Engineer: The target is a DUF3224 domain-containing protein from the Terrabacteria group: MCVCHTYSRVMTTTTELKLQIGSWDENPYREFDDGRKFTRAEVALADADAGLQASYEGLMFYAADGTSSYVTLMQITGTLDGRSGSFVLTGSGNYDGTTAAGESRIVPGSGTGELAGISGSASSSSTHEDYPVMPLTLQYDLG

The starting nanobody is: QVQLVESGGGLVQPGRSLRLSCAASGYTLSKKLVAWYRQAPGKQRELVASINGNGGTKYADSVKGRFTISRDNGKNTVYLQMNSLKPEDTAVYYCNVFLDNYWGQGTQVTVSS

Predicted starting complex, target first:
């Protein structure tokens, strides 16, 4: 009598990643007299325990007080919960002077290999205490 | 106005030591992610050392075991102790608050015979 378990096909899997920042290359491309600026960031990350690598590109706007808003693209490659492939996240976030927090979504059609058809979302929250770790909570479905 | 001011650079012989200071005004460095970067002529700027809000530190492989980053909250200052200096350490050294993207103007370190 196990009929009640046949509905799990639509269940979202939650995976917590601890992406270690290996490099962070960030350069201004527009600066203002009042201290505001735009930068471009290129970041390499890995979660060795999960067998994942990530590359992240961001466009950042910094207000004069050091707070920021940003948009991001991140490719994740490797083994997610036993399945090999890659996928892309697109998102945005804010740094409020204490916490950098953002939301992202898996780009439709970006999954490859055993991750083909992956869909879902992710969130991140980091403070001055988390470096060199960028935490990422991923919620996904494989169809 | 937030200012980060680096000091303590200079000309030293190989094998000697220097201590760099990064003093902040208009901003409190306690519990902040602070980093030292360096840039040699014709090279890209590189991360040297960082100290996070919990006091955790990270170092570039080229300086590990020779450089120590530390923080004195009473003086609102972050230090880089540089021991066993080599000619390859010659660069302008910059202090940075990572998340806020604040930068100092840098201090020159030259290691030469």
């Amino acid at each position: 009598m196990c009929v009640c378990h046949t509905y799990s096909r639509v269940m979202t899997t939650t995976t917590e990643l601890k992406l270690q920042i290996g490099s962070w290359d960030e350069n201004p491309y527009r600066e203002f007299d009042d201290g505001r600026k735009f930068t471009r960031a290129e970041v390499a990350l890995a979660d060795a325990d999960a067998g994942l690598q990530a590359s992240y590109e961001g466009l950042m706007f910094y207000a004069a007080d050091g707070t920021s808003s940003y948009v991001t693209l991140m490719q994740i490659t490797g083994t997610l919960d036993g399945r090999s492939g890659s996928f892309v996240l697109t998102g945005s976030g804010n740094y409020d002077g204490t916490t950098a927090a953002g939301e992202s979504r898996i780009v439709p059609g970006s999954g490859t290999g055993e991750l083909a058809g992956i869909s879902g979302s992710a969130s991140s929250s980091s403070t001055h205490e988390d470096y060199p770790v960028m935490p990422l909570t991923l919620q996904y479905d494989l169809g | 106005q937030v200012q980060l001011v680096e000091s303590g650079g200079g000309l030293v012989q190989p094998g000697r030591s220097l201590r760099l200071s990064c003093a902040a005004s208009g901003y409190t460095l306690s519990k902040k992610l602070v980093a030292w970067y360096r840039q040699a002529p014709g090279k890209q700027r590189e991360l040297v050392a960082s100290i996070n809000g919990n006091g955790g530190t990270k170092y570039a492989d080229s300086v590990k075991g020779r450089f120590t980053i530390s923080r004195d909250n009473g003086k609102n200052t972050v230090y880089l102790q540089m021991n066993s200096l080599k000619p390859e350490d010659t660069a302008v050294y910059y202090c940075n608050v990572f998340l806020d993207n604040y930068w100092g103007q840098g201090t020159q370190v030259t290691v030469s015979s």

Where does it sit?

Analyst: Against strands carrying target Trp24, Tyr62 and Tyr95, and the nearby stretch from His128 to Pro132. All structures and binding outcomes here come from prediction, with nothing measured at the bench. Numbering runs sequentially along each chain, without an antibody scheme. Changed residues are the binder's, and their contact partners are the target's.

Engineer: The first step is Asn52Ser in CDR2, where the asparagine hydrogen-bonds to the Tyr131 backbone. What happens?

Analyst: The calculation strongly disfavors it and gives no reliable placement of the binder. Serine may be too short to reach that backbone.

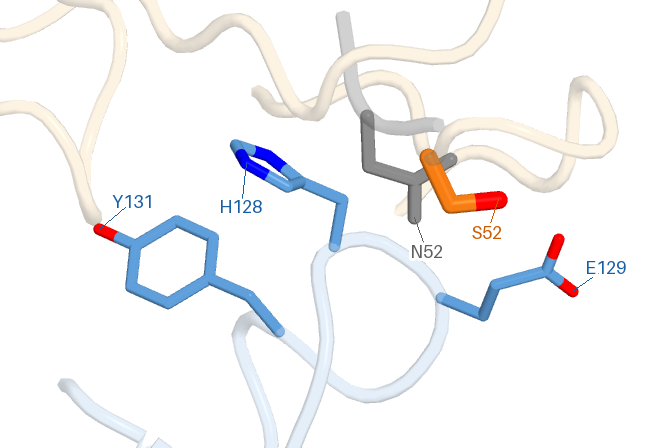
Asn52Ser near target His128, Glu129 and Tyr131, with the old side chain gray, the new one orange and target residues blue. These views use one predicted model apiece and draw its polar contacts as dashes; the description keeps to bonds found in a majority of the models.

Engineer: Asp100 in CDR3 lies against Tyr95 and hydrogen-bonds to it. What about Asp100Thr?

Analyst: It comes out far behind in the prediction, with the docking uncertain. Threonine's hydroxyl is plausibly a poor substitute for a carboxylate as that tyrosine's partner.

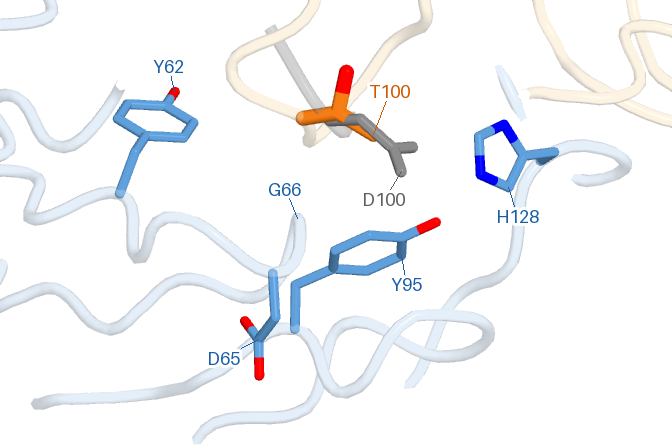
Asp100Thr with target Tyr62, Tyr95 and His128.

Engineer: And Gly53Arg? This CDR2 glycine makes a backbone-to-backbone hydrogen bond with His128.

Analyst: The modelled interaction gets much weaker, and no trustworthy pose emerges. Such a close backbone approach may leave no room for arginine.

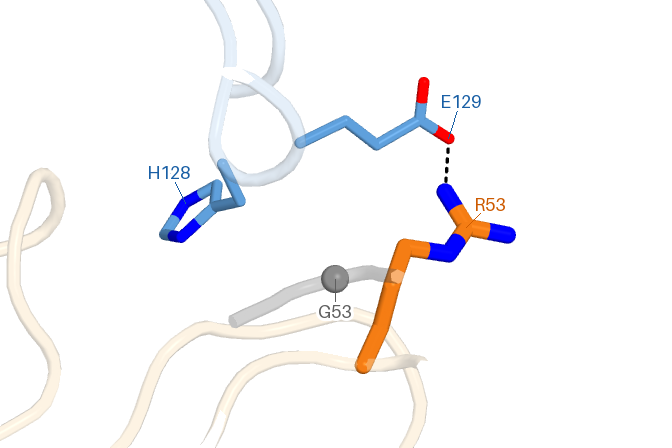
Gly53Arg beside target His128 and Glu129.

Engineer: Phe98 in CDR3 rests against Trp24. How does Phe98Tyr fare?

Analyst: It is heavily disfavored by the calculation. Tyrosine touches Ile21, Trp24 and Tyr131, while binder Asn101 loses hydrogen bonds to Glu26, Lys37 and Tyr62. Accommodating the hydroxyl may disturb CDR3 in this arrangement.

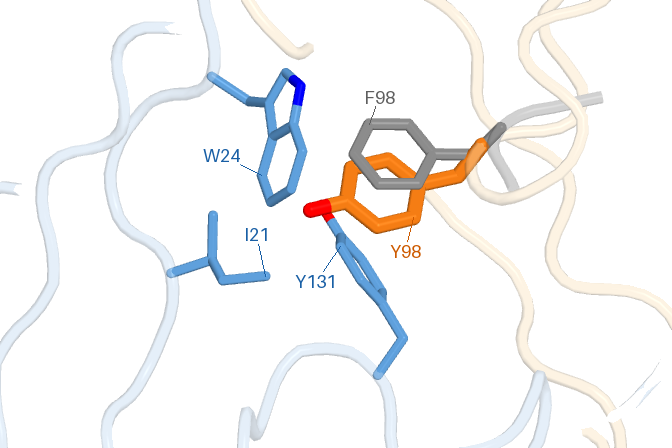
Phe98Tyr among target Ile21, Trp24 and Tyr131.

Engineer: Next door, Leu99 contacts Tyr95, Thr127 and His128. What does Leu99Val do?

Analyst: It falls far behind in the prediction, without a dependable pose. Valine is shorter and branches closer to the backbone, so it probably cannot fill the same space.

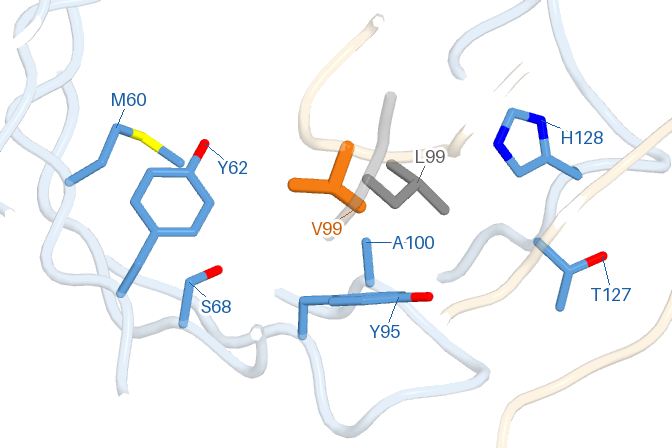
Leu99Val with target Tyr95, Thr127 and His128.

Engineer: Then Asn101Gly, also in CDR3. The asparagine hydrogen-bonds to Glu26, Lys37 and Tyr62, and lies against the latter two.

Analyst: The modelled interaction gets stronger, and this becomes the working design. Glycine only grazes those residues, and the binder shifts. Binder Ala35 now meets Tyr131, and framework Tyr37 touches Trp24 and hydrogen-bonds to Tyr131. Binder Lys32 loses its His128 contact, while Leu33 and Asn52 lose hydrogen bonds to His128 and Tyr131 respectively. I infer that glycine lets the binder settle into a better overall fit, worth more than the bonds surrendered.

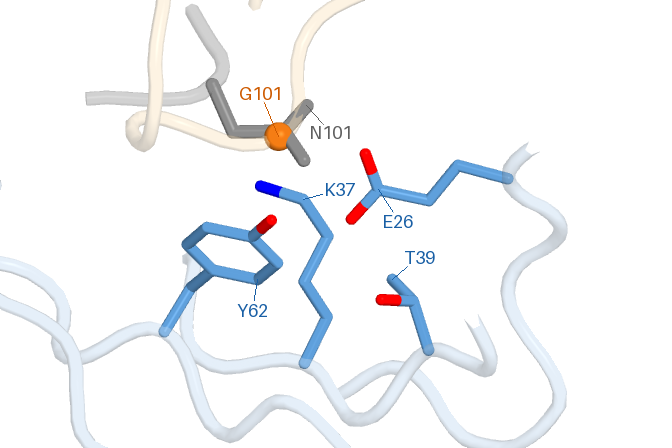
Asn101Gly near target Glu26, Lys37 and Tyr62.

Engineer: From there, take Lys31Arg with Ser50Gly. Lys31 in CDR1 only brushes His128, and Ser50 in CDR2 sits against Tyr131.

Analyst: The pair is disfavored by the calculation. Arginine forms a salt bridge with Glu129, and binder Lys32 and Leu33 regain His128. But glycine has no consistent partner, and binder Tyr37 and Lys58 lose their hydrogen bonds to Tyr131. Looser support around that residue may outweigh the salt bridge, though neither change is isolated.

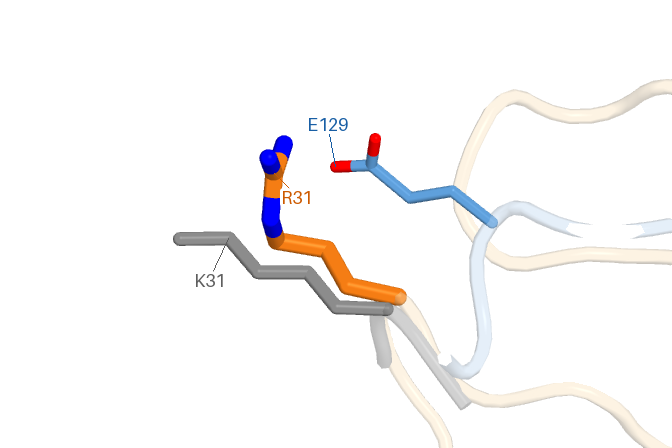
Lys31Arg and target Glu129, with the old binder laid onto the new pose.

Engineer: In the shifted working design, Leu99 touches Trp24 and Tyr95. How does Leu99Val do here?

Analyst: Again the modelled interaction gets much weaker, and the binder's position is unresolved. The same result in both settings suggests that leucine's reach or shape matters.

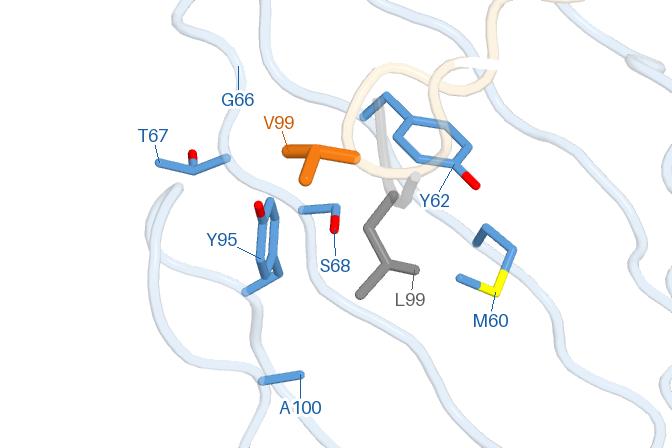
Leu99Val near target Tyr62, Ser68 and Tyr95, with the variant laid onto the earlier design's pose.

Engineer: What about Ala35Asp, at the end of CDR1, where alanine meets Tyr131?

Analyst: That comes out far behind in the prediction. Aspartate keeps the contact and adds a hydrogen bond to Tyr131, while binder Arg45 loses its backbone bond to Asp25. Partly burying a charge probably costs more than the new bond repays.

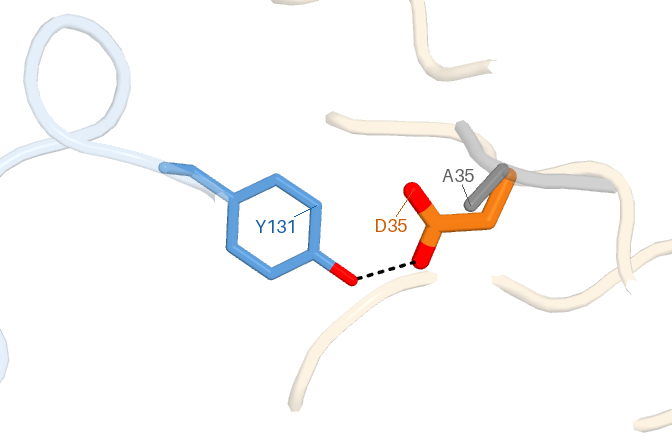
Ala35Asp beside target Tyr131.

Engineer: Phe98 now lies among Trp24, Tyr95, Tyr131 and Met134. What follows from Phe98Glu?

Analyst: The calculation disfavors it by a wide margin. Glutamate makes only a glancing contact with His128. Binder Lys58 and Trp103 lose hydrogen bonds to Tyr131 and Glu26 respectively, and Leu99 leaves Trp24. These largely nonpolar surroundings seem ill suited to a negative charge.

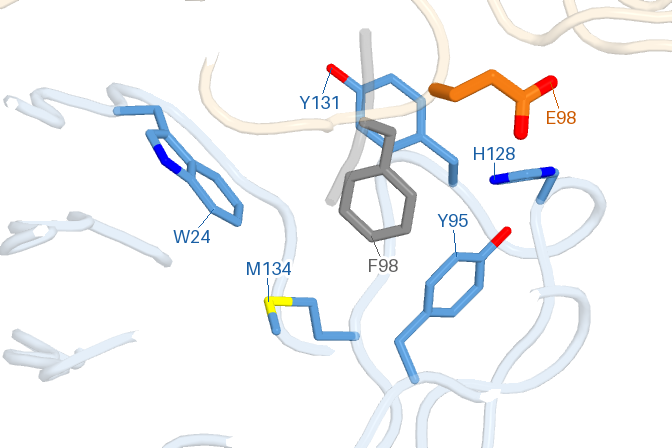
Phe98Glu with target Trp24, Tyr95, His128, Tyr131 and Met134.

Engineer: And Phe98Tyr, starting from those same phenylalanine contacts, with Gly101 in place?

Analyst: This time it comes out ahead in the prediction and joins the working design. Tyrosine lies against Trp24 and Tyr131, and the contacts alone don't explain the gain. The backgrounds differ only by Asn101Gly, so the shifted pose may accommodate the hydroxyl better. A change's effect can reverse when a neighbour changes.

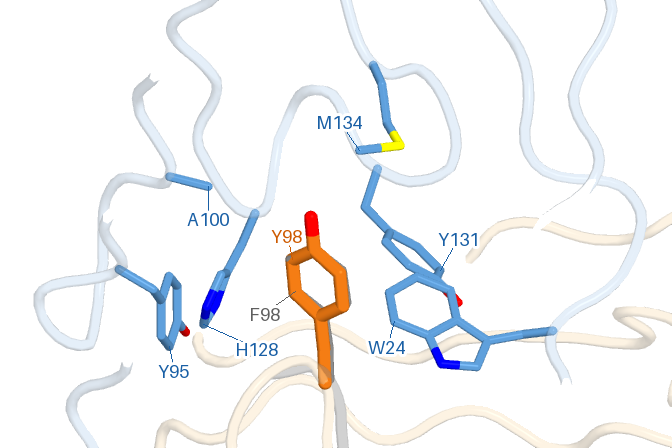
Phe98Tyr with target Trp24, Tyr95, Tyr131 and Met134.

Engineer: Lys58 in CDR2 hydrogen-bonds to the backbones of Glu129 and Tyr131 and touches Pro132. What does Lys58Pro do?

Analyst: The modelled interaction gets weaker. Proline scarcely reaches Pro132, and binder Leu99 loses its Trp24 contact and a backbone bond to Ser68. Proline seems to remove the long side chain's contacts without supplying replacements, and may also strain the backbone.

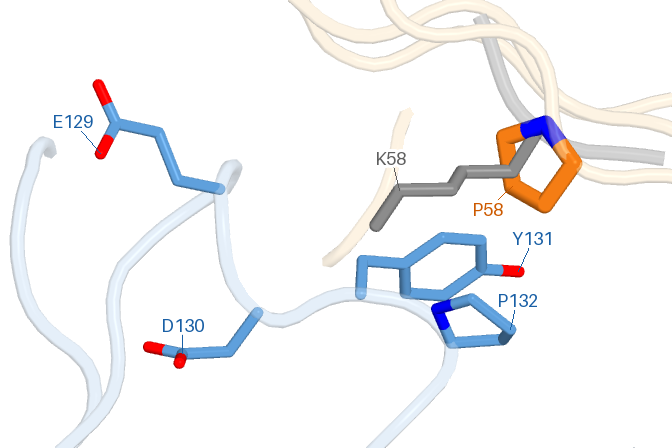
Lys58Pro near target Glu129, Tyr131 and Pro132.

Engineer: Consider Ser50Ile with Leu99Met. Serine touches Tyr131, while leucine touches Trp24 and Tyr95 and bonds to Ser68 through its backbone.

Analyst: Together they are strongly disfavored by the calculation. Isoleucine meets Tyr131 and Pro132, and methionine reaches Trp24, Met60, Tyr70 and Tyr95 but lacks the Ser68 bond. Binder Leu47 leaves Tyr131 as Lys58 moves against it. Broader contact need not mean better fit, and either side chain could be crowding the interface.

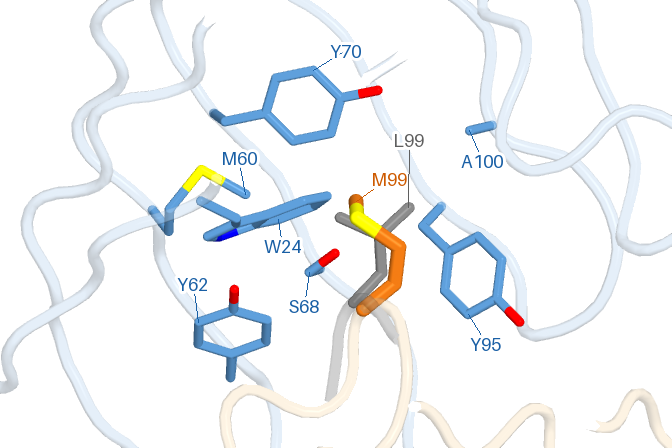
Leu99Met among target Trp24, Met60, Ser68, Tyr70 and Tyr95.

Engineer: Leu33 in CDR1 rests against His128 and Tyr131. How about Leu33Gln?

Analyst: It lands far behind in the prediction, with no credible docking. Perhaps a sizeable polar side chain fits poorly beside those rings.

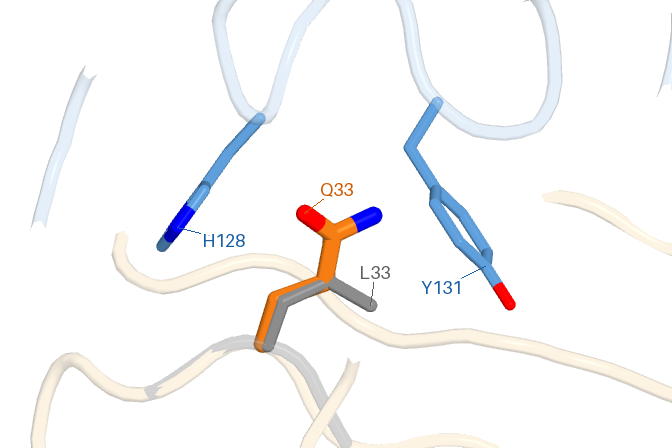
Leu33Gln near target His128 and Tyr131, with the variant laid onto the earlier design's pose.

Engineer: What of Ala35Leu with Tyr98Leu? Both original residues touch Tyr131, and the tyrosine also touches Trp24.

Analyst: The modelled interaction gets much weaker, and the pose moves. Leu98 keeps both partners, but Leu35 has no lasting contact. Binder Tyr37 loses its bond to Tyr131, and Arg45 its backbone bonds to Trp24 and Asp25, despite gains at His128 and Glu129. Bulk at position 35 might push the framework away, but the two effects cannot be separated.

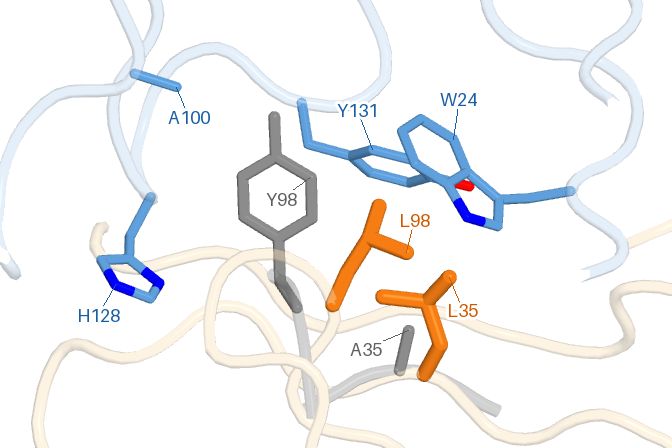
Tyr98Leu and Ala35Leu with target Trp24, His128 and Tyr131.

Engineer: Now Leu33Gly with Lys58Tyr. Leucine still touches His128 and Tyr131, and lysine still bonds to the Glu129 and Tyr131 backbones and touches Pro132.

Analyst: The pair is favored by the calculation, and both changes enter the working design. Gly33 hydrogen-bonds to His128 through its backbone. Tyr58 gives up lysine's bonds but lies against Pro132 and Gln20, hydrogen-bonding to the latter. Binder Lys32 regains His128 and Asn52 engages Glu129, while Leu47 leaves Tyr131 and Leu99 leaves Trp24 and Ser68. Glycine may allow a closer approach while tyrosine supplies a new anchor, but neither earns the credit alone.

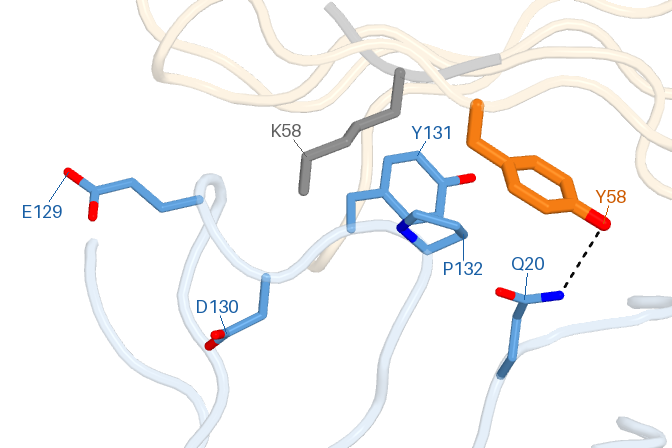
Lys58Tyr with target Gln20, Glu129, Tyr131 and Pro132.

Engineer: Tyr98 now contacts Trp24, Thr127, His128 and Tyr131, with a backbone bond to His128. What does Tyr98Asn do?

Analyst: It comes out about level in the prediction, so the working design keeps tyrosine. Asparagine still touches Trp24 and Tyr131. Binder Arg45 gains a bond to the Glu26 backbone, while Asn54 loses its bond to Glu129, and Asn52 and Asn96 let go of Tyr131. An aromatic ring is apparently dispensable here in this background.

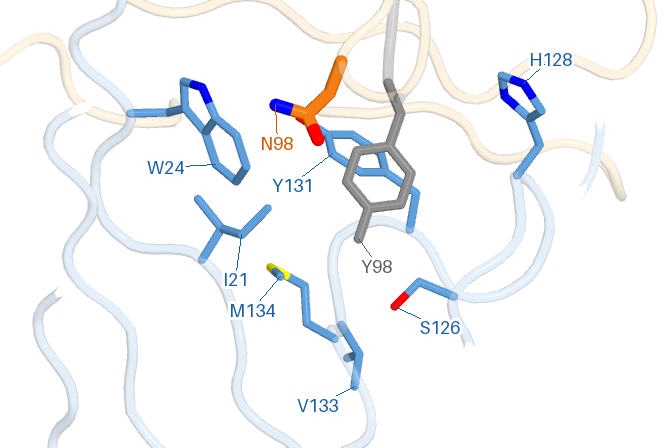
Tyr98Asn with target Trp24, His128 and Tyr131.

Engineer: Which design is best overall?

Analyst: The one carrying Leu33Gly, Lys58Tyr, Phe98Tyr and Asn101Gly. It comes out far ahead of the start in the prediction, with a confidently modelled interface: QVQLVESGGGLVQPGRSLRLSCAASGYTLSKKGVAWYRQAPGKQRELVASINGNGGTYYADSVKGRFTISRDNGKNTVYLQMNSLKPEDTAVYYCNVYLDGYWGQGTQVTVSS

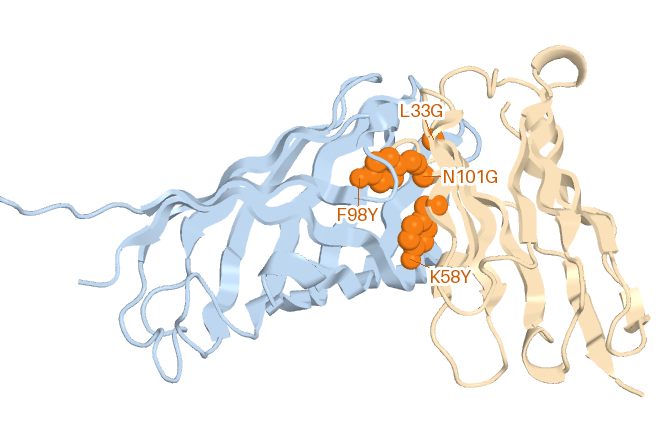
The whole final complex, with the target pale blue, the binder pale orange and side chains that differ from the start as orange spheres.

Engineer: So what does this target want from a binder?

Analyst: The predictions favor a close fit around target Trp24 and His128 through Pro132. Binder Gly33 and Gly53 hold His128 through their backbones, Asn52 and Asn54 bond to Glu129, and Ala35, Tyr37 and Asn96 surround Tyr131. Tyr58, favored together with Gly33, spans Gln20 and Pro132. The framework contributes too, with binder Arg45 and Leu47 making backbone bonds along the target's Gly22 to Asp25 strand, and Trp103 meeting Trp24 and Glu26.

In CDR3, the predictions favor leucine at 99 and aspartate at 100 against target Tyr95, with glycine at 101. Position 98 suits an uncharged residue, either tyrosine or asparagine in the final setting.

They disfavor negative charge at binder positions 35 and 98, glutamine at 33, serine at 52, arginine at 53, proline at 58, valine at 99 and threonine at 100. Ser50 is a cautious keep, since its replacements appear only in disfavored pairs. An added hydrogen bond or salt bridge is no guarantee of stronger predicted binding, so judge each change by how the whole binder sits.